# Fitting a nanobody to a mixed surface on CD48

How can one binder cover exposed hydrocarbon and also satisfy nearby acidic groups? This site on the Ig-like C2-type domain of human CD48 posed that problem, with isoleucine and leucine side chains lying near a loop rich in aspartate. Burying nonpolar surface generally helps binding, whereas burying a charge is costly unless it finds a partner.

All structures and binding outcomes here were computed, and none was checked by experiment.

Target sequence: PKPVIKIEKIEDMDDNCYLKLSCVIPGESVNYTWYGDKRPFPKELQNSVLETTLMPHNYSRCYTCQVSNSVSSKNGTVCLS

Starting nanobody (VHH) sequence: QVQLVESGGGLVQAGGSLRLSCAASGSTSRFFLQGWYRQAPGKQRELVATIFFVGVTYYADSVKGRFTISRDNAKNTVYLQMNSLKPEDTAVYYCRHALFGEDGYIKYWGQGTQVTVSS

Structure prediction before any mutation:
């Protein structure tokens, strides 16, 4: 089964927008990798929850969560624009 | 020049329903997100519901299952259907739309509409 990305929180800030996403997969212990439109997020952000800031001129339209174990990997994607 | 105008507020008994509308005028831009905030007396303004350009929605935990946000692009109007209202929902409700433009994160606010839920 593919992971599902849930928007946990959105918070309006003066010049940008805080976003908290969770990557939900039923019943499995897996490794998580998050990607924006073109680049992986830093290693310290590799868990089931991604906290990020949407900045003018530097934000991803789509977010992908890759879940993996020793034998396979699956992706889920949410696009906001 | 974008202007947002809320309507639909009023006084309602607990358990009742109201539908708020937010009509946008003067806009040629596509908003990244559109939605509703509320502010009760003596409290911070809090996010209630948001709908993104692509149609994905977000709700605060306190209103999940009771409130529904929707959008009519032909009328340039966003709605908040509020069911099973509680006295705790009493607040001024503000429409807020935002986009990313050349000059940064641009936000537009309505003037607010009062919702009062009596017990």
């Amino acid at each position: 089964p593919k992971p599902v990305i849930k928007i946990e929180k959105i918070e309006d800030m003066d010049d940008n927008c805080y976003l908290k996403l969770s990557c939900v997969i039923p019943g499995e212990s897996v490794n998580y990798t998050w990607y924006g439109d073109k680049r992986p997020f830093p290693k310290e952000l590799q868990n089931s929850v991604l906290e990020t800031t949407l900045m003018p001129h530097n934000y991803s339209r789509c977010y992908t969560c890759q879940v993996s174990n020793s034998v396979s990997s699956k992706n889920g994607t949410v696009c906001l624009s | 020049q974008v202007q947002l105008v809320e309507s639909g507020g009023g006084l309602v008994q607990a358990g009742g329903s109201l539908r708020l509308s937010c009509a946008a005028s003067g806009s040629t831009s596509r908003f990244f997100l559109q939605g509703w905030y509320r502010q009760a007396p003596g409290k911070q303004r809090e996010l209630v519901a948001t709908i993104f350009f692509v149609g994905v929605t977000y709700y605060a935990d306190s209103v999940k299952g009771r409130f529904t946000i929707s959008r009519d692009n032909a009328k340039n109007t966003v709605y908040l259907q509020m069911n099973s209202l509680k006295p705790e929902d009493t607040a001024v409700y503000y429409c807020r739309h935002a986009l990313f433009g050349e000059d940064g994160y641009i936000k537009y606010w309505g003037q607010g509409t009062q919702v009062t839920v009596s017990s």

Residues are numbered sequentially along each chain, not by an antibody scheme. Each step changed the working design, the best binder up to that point, and was compared with it.

## Step 1: F to N at position 100

In CDR3, the binder's F100 lay against target L54, M55, P56 and Y59. The change to N was predicted to reduce affinity and was dropped. No reliable pose emerged, but a small polar amide would probably cover this largely nonpolar patch poorly.

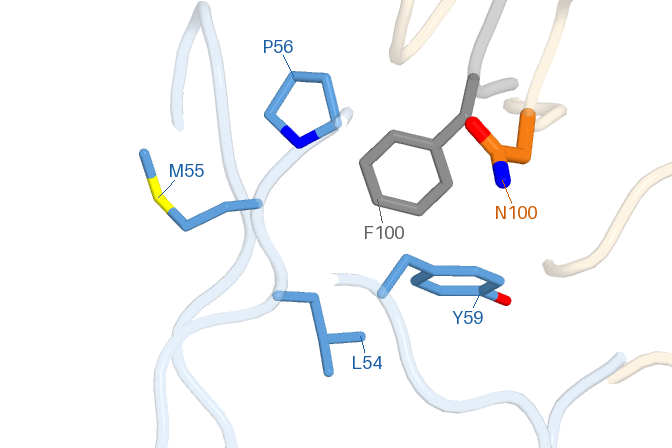
F to N at position 100 beside target L54, M55, P56 and Y59, with the old side chain gray, the new one orange and target residues blue. Here and below, any dashes link polar atoms that lie close in one sampled model; the text goes by what most predictions agree on, which may be fewer bonds.

## Step 2: Y to W at position 58, R to M at position 96

The binder's Y58 (CDR2) rested on target I7, K9 and I10, while R96 (CDR3) formed a salt bridge with target D12. With both changes, predicted association was strongly disfavored relative to the working design, which stayed. The model could not place the variant with confidence. Methionine cannot pair with a carboxylate and tryptophan needs more room, so either could have been responsible.

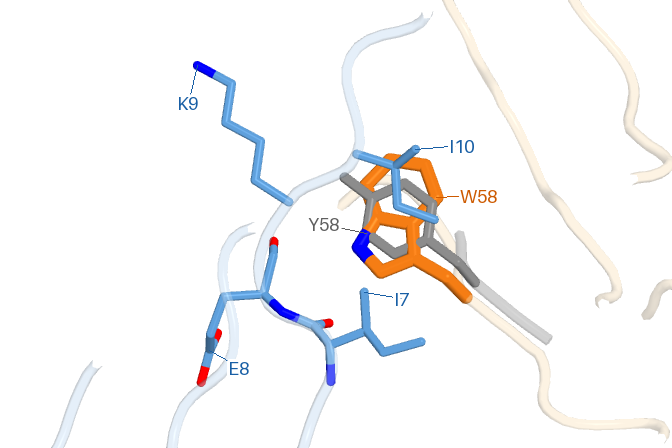
Y to W at position 58, with target I7, E8, K9 and I10.

## Step 3: Y to F at position 105

Y105 of CDR3 hydrogen-bonded to target D12 and leaned against D12, D15 and N16. Carrying F, the binder was impaired in predicted binding and was set aside. Its pose was uncertain, but only the hydroxyl had been removed, suggesting that this group mattered beside the acidic loop.

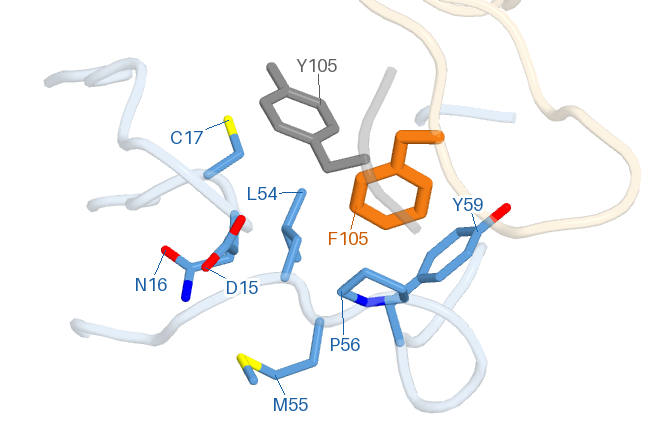
Y to F at position 105, overlaid on the earlier pose near target D15, N16, C17 and P56.

## Step 4: L to D at position 33

L33 in CDR1 only grazed target C17. The change was predicted to reduce affinity sharply and was discarded, with no dependable pose to inspect. So faint a contact does not explain the loss. The new charge may have been partly buried, or may have disturbed the binder's own loop.

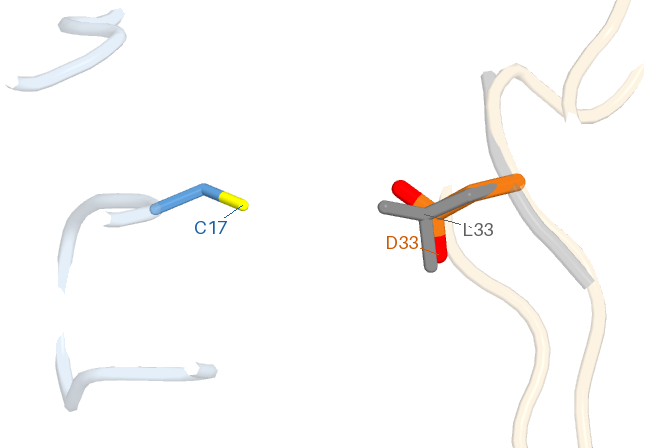
L to D at position 33, overlaid on the earlier pose beside target C17.

## Step 5: V to G at position 54

The binder's V54, in CDR2, sat against target L80 and S81. For the glycine variant, predicted association was favored, and it became the working design.

The backbones of binder G54 and F53 now hydrogen-bonded to the backbone of target L80. Binder T50 reached target I10 and V56 reached target V78, although framework L47 lost contact with I10. Removing the branched side chain probably let the two main chains approach more closely.

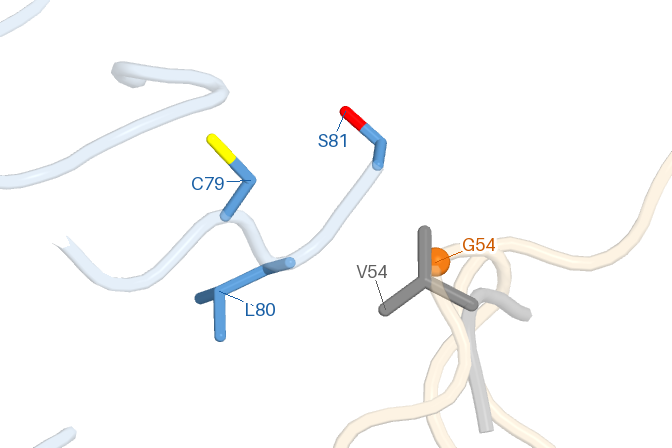
V to G at position 54, with target C79, L80 and S81.

## Step 6: R to Y at position 96

The binder's R96 was still paired with target D12. Carrying Y instead, the binder was impaired in modelled binding, so arginine stayed.

Y96 touched and hydrogen-bonded to D12, and binder K107 took up a salt bridge with it, while Y105 no longer rested against it. This arrangement apparently could not replace arginine's charged interaction.

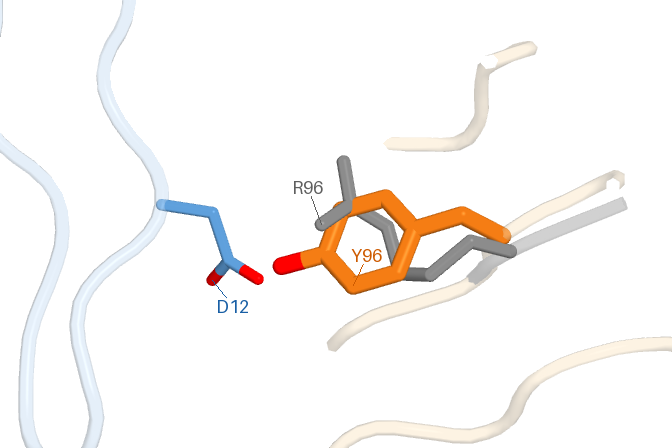
R to Y at position 96, with target D12.

## Step 7: Y to A at position 105

The binder's Y105 supplied a hydrogen bond to target D12 and contact with D12, D15 and N16. Alanine was predicted to be strongly affinity-reducing and was not kept. No trustworthy pose was found. Losing ring and hydroxyl together presumably left the acidic loop without either cover or a hydrogen bond from this position.

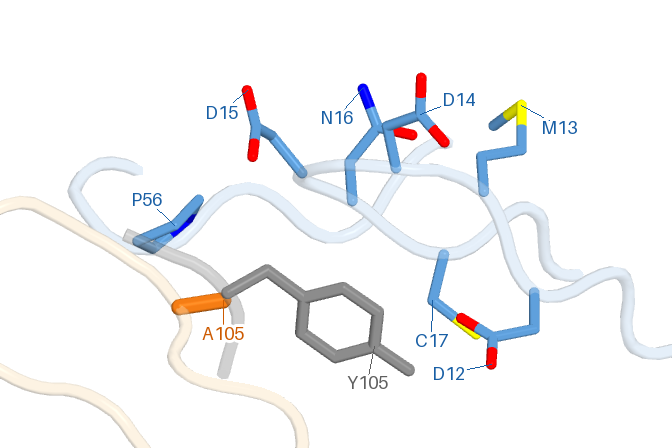
Y to A at position 105, with the target loop from D12 to C17 and P56.

## Step 8: F to L at position 32, G to T at position 101

F32 in CDR1 now contacted target L54, Y59, L80 and S81, while G101 in CDR3 brushed target H57. With both changes, computed association was favored over the working design, and both were carried forward.

L32 kept only target Y59 and L80, T101 lightly touched P56 and H57, and binder K107 gained a salt bridge with target D12. A small resettling that improved this charge pairing may have helped, but neither change can be credited alone.

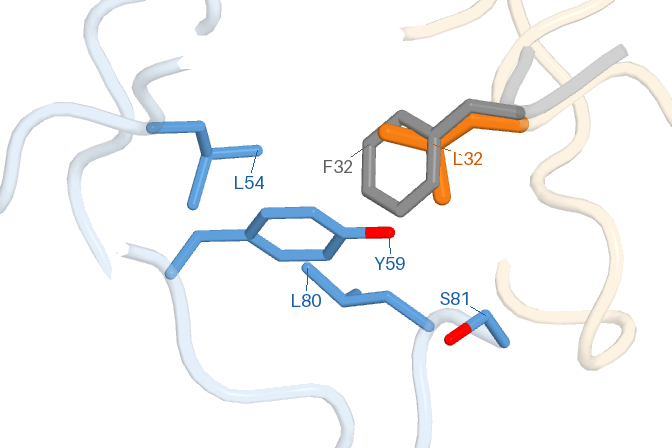
F to L at position 32, with target L54, Y59, L80 and S81.

## Step 9: K to V at position 107

K107 in CDR3 paired with target D12 and hydrogen-bonded to the backbone of M13. Carrying V, the binder was severely impaired in predicted binding, and lysine stayed.

V107 merely skimmed target D14. Binder R96 picked up the bond to M13, but L32 lost target Y59 and Y105 lost target C17. Valine has neither lysine's reach nor its charge, which likely explains the loss.

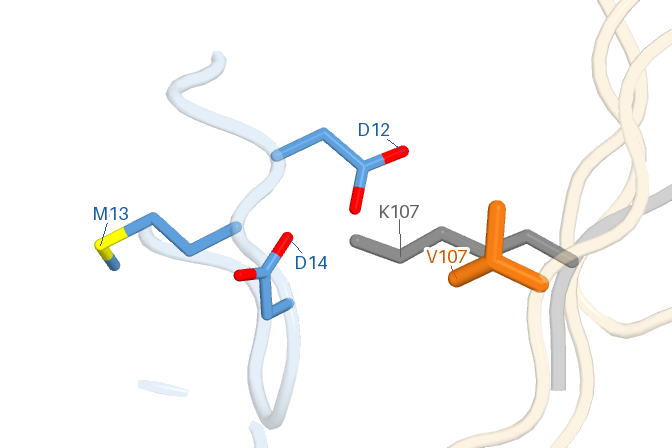
K to V at position 107, with target D12, M13 and D14.

## Step 10: G to T at position 104

G104 in CDR3 made only glancing contact with target P56. The change was predicted to be roughly affinity-neutral and was not adopted.

T104 remained just as peripheral. New hydrogen bonds joined binder E102 to target H57 and binder K107 to the backbone of target D14, yet brought no clear gain, perhaps because exposed polar groups bond about as well to water.

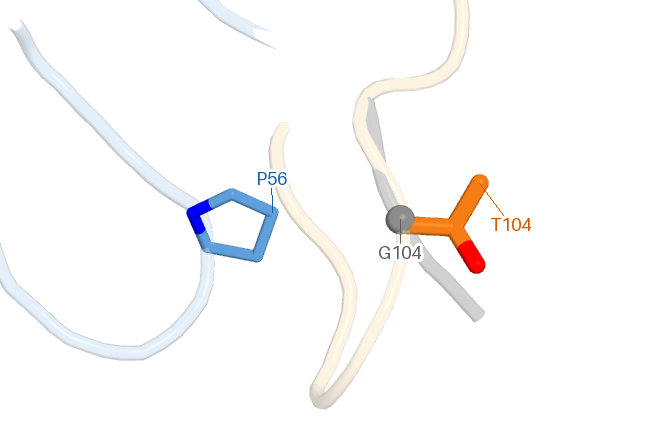
G to T at position 104, with target P56.

## Step 11: Y to S at position 105

The binder's Y105 hydrogen-bonded to target D12 and now lay along D12, D15, N16 and C17. For the serine variant, predicted association was disfavored, so tyrosine remained.

S105 touched target D15 and bonded to the backbone of D14 instead of to D12. The E102 and K107 bonds of step 10 reappeared, while binder L32 lost target Y59 and L80. Taken with the F and A variants, this suggested that the position needed a hydroxyl held out on a long ring.

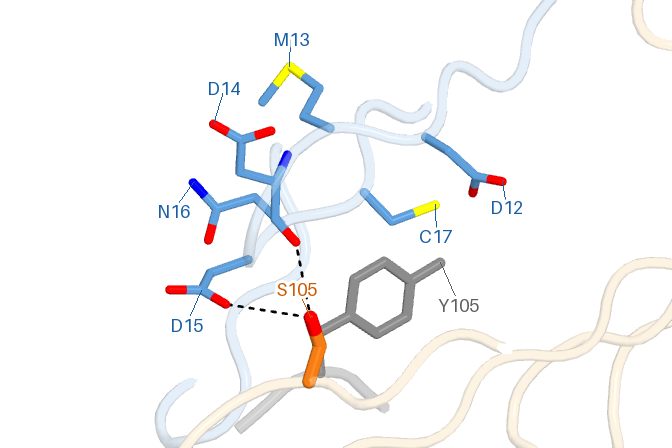
Y to S at position 105, with the target loop from D12 to C17.

## Step 12: F to Y at position 53, F to S at position 100

The binder's F53 bonded through its backbone to target L80 and touched S81, while F100 covered target L54, M55, P56 and Y59. Carrying both changes, the binder was greatly impaired in computed binding, and neither was kept.

Y53 preserved the old contacts, but S100 only skimmed target P56 and Y59. Binder Y105 shifted from target D12 toward P56, L32 lost target L80, and K107 bonded to the backbone of target N16. Uncovering the nonpolar patch seemed the likelier cause, consistent with step 1, though the changes were not separated.

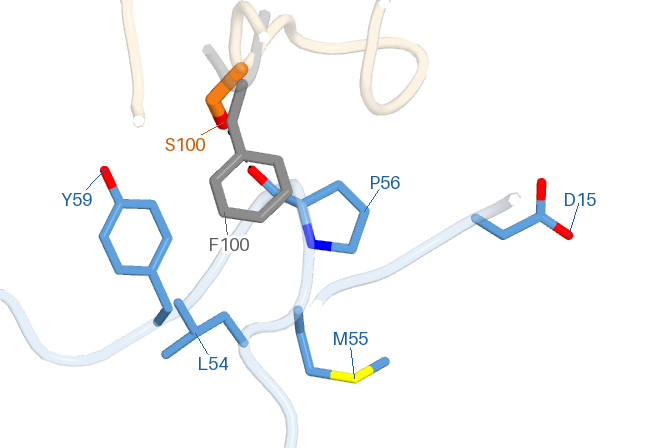
F to S at position 100, with target D15, L54, M55, P56 and Y59.

## Step 13: F to V at position 52

F52 in CDR2 spanned target I7, I10 and L80. The change was predicted to reduce affinity greatly and was dropped.

V52 reached only L80. Binder L33 gained target I10, but T50 lost it, L32 lost target Y59, and G54 lost its backbone bond to L80. The ring probably both filled this hydrophobic space and held CDR2 in position.

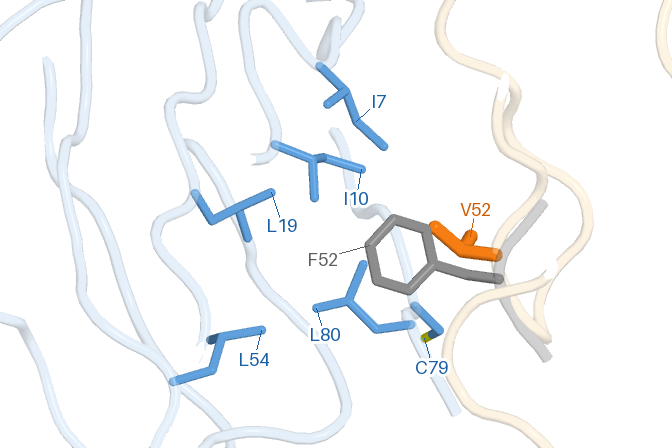
F to V at position 52, with target I7, I10, L19 and L80.

## Step 14: F to E at position 52, Y to W at position 58

The binder's F52 contacted target I7, I10 and L80, and Y58 lay along target I7 through I10. With these changes, modelled association was strongly disfavored, and the working design stood. No convincing pose resulted. A carboxylate among those hydrocarbons would plausibly be costly, while tryptophan's own effect remained unknown because it was again paired with another change.

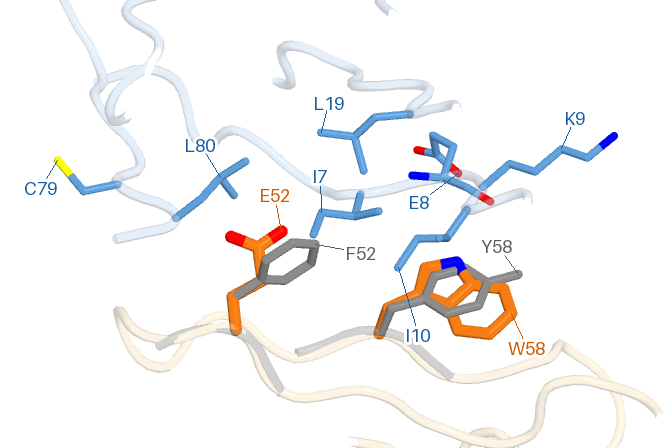
F to E at position 52 and Y to W at position 58, overlaid on the earlier pose near target I7 through I10 and L80.

## Step 15: Y to D at position 58, F to L at position 100

The binder's Y58 covered the target's I7 to I10 strand, and F100 covered target L54, M55, P56 and Y59. Carrying both changes, the binder was heavily impaired in predicted binding and was discarded.

The pose shifted, leaving D58 without a stable contact and L100 touching only target Y59. Among other rearrangements, binder F52 lost target L80 while F53 settled against it, and T50 lost target I10. Removing two broad rings may have loosened the interface, but the share of each is unknown.

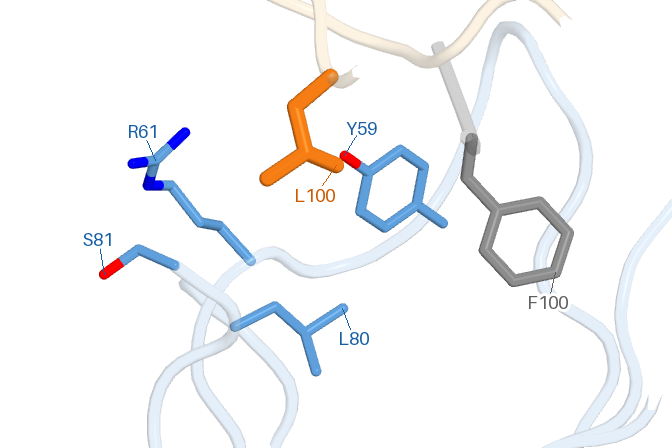
F to L at position 100, with the old binder overlaid on the new pose near target Y59, R61, L80 and S81.

## Step 16: F to T at position 53, V to D at position 56

The binder's F53 bonded to the backbone of target L80 and touched S81, while V56 met target I7 and V78. The pair was predicted to be affinity-reducing and was not retained.

T53 kept its predecessor's contacts, whereas D56 kept only V78. Binder K107 traded its salt bridge with target D12 for a bond to the D14 backbone, and L32 lost target Y59. A charge beside nonpolar side chains was the more plausible problem, although threonine could have contributed.

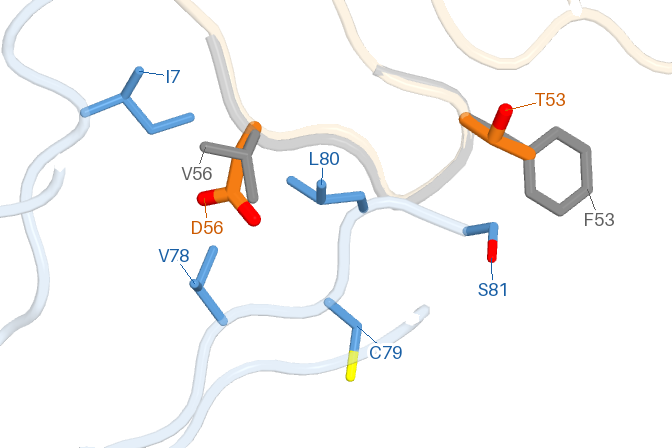
V to D at position 56 and F to T at position 53, with target I7, V78, L80 and S81.

## Step 17: F to R at position 53

The binder's F53 met target L80 backbone to backbone and rested against S81. For the arginine variant, predicted association was favored, and it became the working design.

R53 made the same contacts, so they do not explain the gain. Arginine may have suited a partly exposed position, or complemented the target's net negative charge.

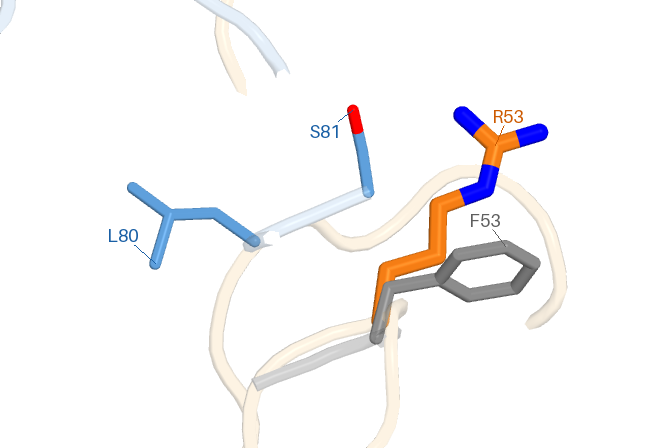
F to R at position 53, with target L80 and S81.

## Step 18: F to Y at position 52, G to T at position 54

The binder's F52 sat among target I7, I10 and L80, and G54 bonded to the L80 backbone. Carrying both changes, the binder was badly impaired in predicted binding, and both were dropped. The model gave no secure pose. Tyrosine may have buried an unpaired hydroxyl, or threonine, branched like the original valine, may have obstructed the backbone pairing.

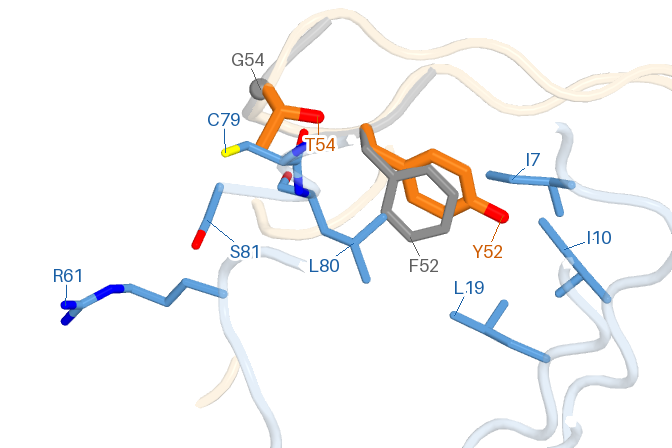
F to Y at position 52 and G to T at position 54, overlaid on the earlier pose near target I7, I10, C79 and L80.

## The final design

The best design came from step 17 and carried L32, R53, G54 and T101. It was predicted to bind far better than the start, with a confidently modelled interface. In that model, framework Y37 also hydrogen-bonded to target D12, and L47 again touched target I10.

Final sequence: QVQLVESGGGLVQAGGSLRLSCAASGSTSRFLLQGWYRQAPGKQRELVATIFRGGVTYYADSVKGRFTISRDNAKNTVYLQMNSLKPEDTAVYYCRHALFTEDGYIKYWGQGTQVTVSS

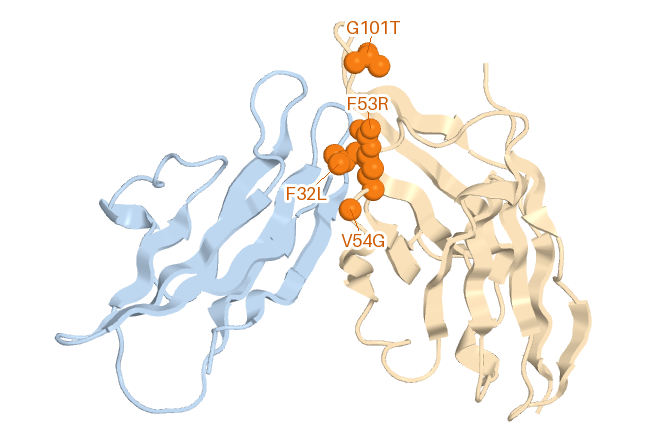
The final complex, with the target pale blue, the binder pale orange and side chains differing from the start as orange spheres.

## What this target wants from a binder

The predictions favored broad rings over the target's nonpolar patches: binder F52 against target I7, I10 and L80, and F100 against target L54, M55, P56 and Y59. Binder Y58 and V56 extended that cover, though they were only changed in combinations.

Around target D12, the predictions favored positive charge at binder positions 96 and 107, and tyrosine, with both ring and hydroxyl, at 105. Beside target L80, they favored glycine at binder position 54, which appeared to allow backbone pairing, and arginine at 53. Binder L32 and T101 were favored as a pair, while threonine at 104 made little difference.

The predictions argued against shrinking the rings at 52, 100 and 105, removing either positive charge near target D12, or placing aspartate at 33. Variants with acidic residues at 52, 56 or 58 were also disfavored, though each carried a second change.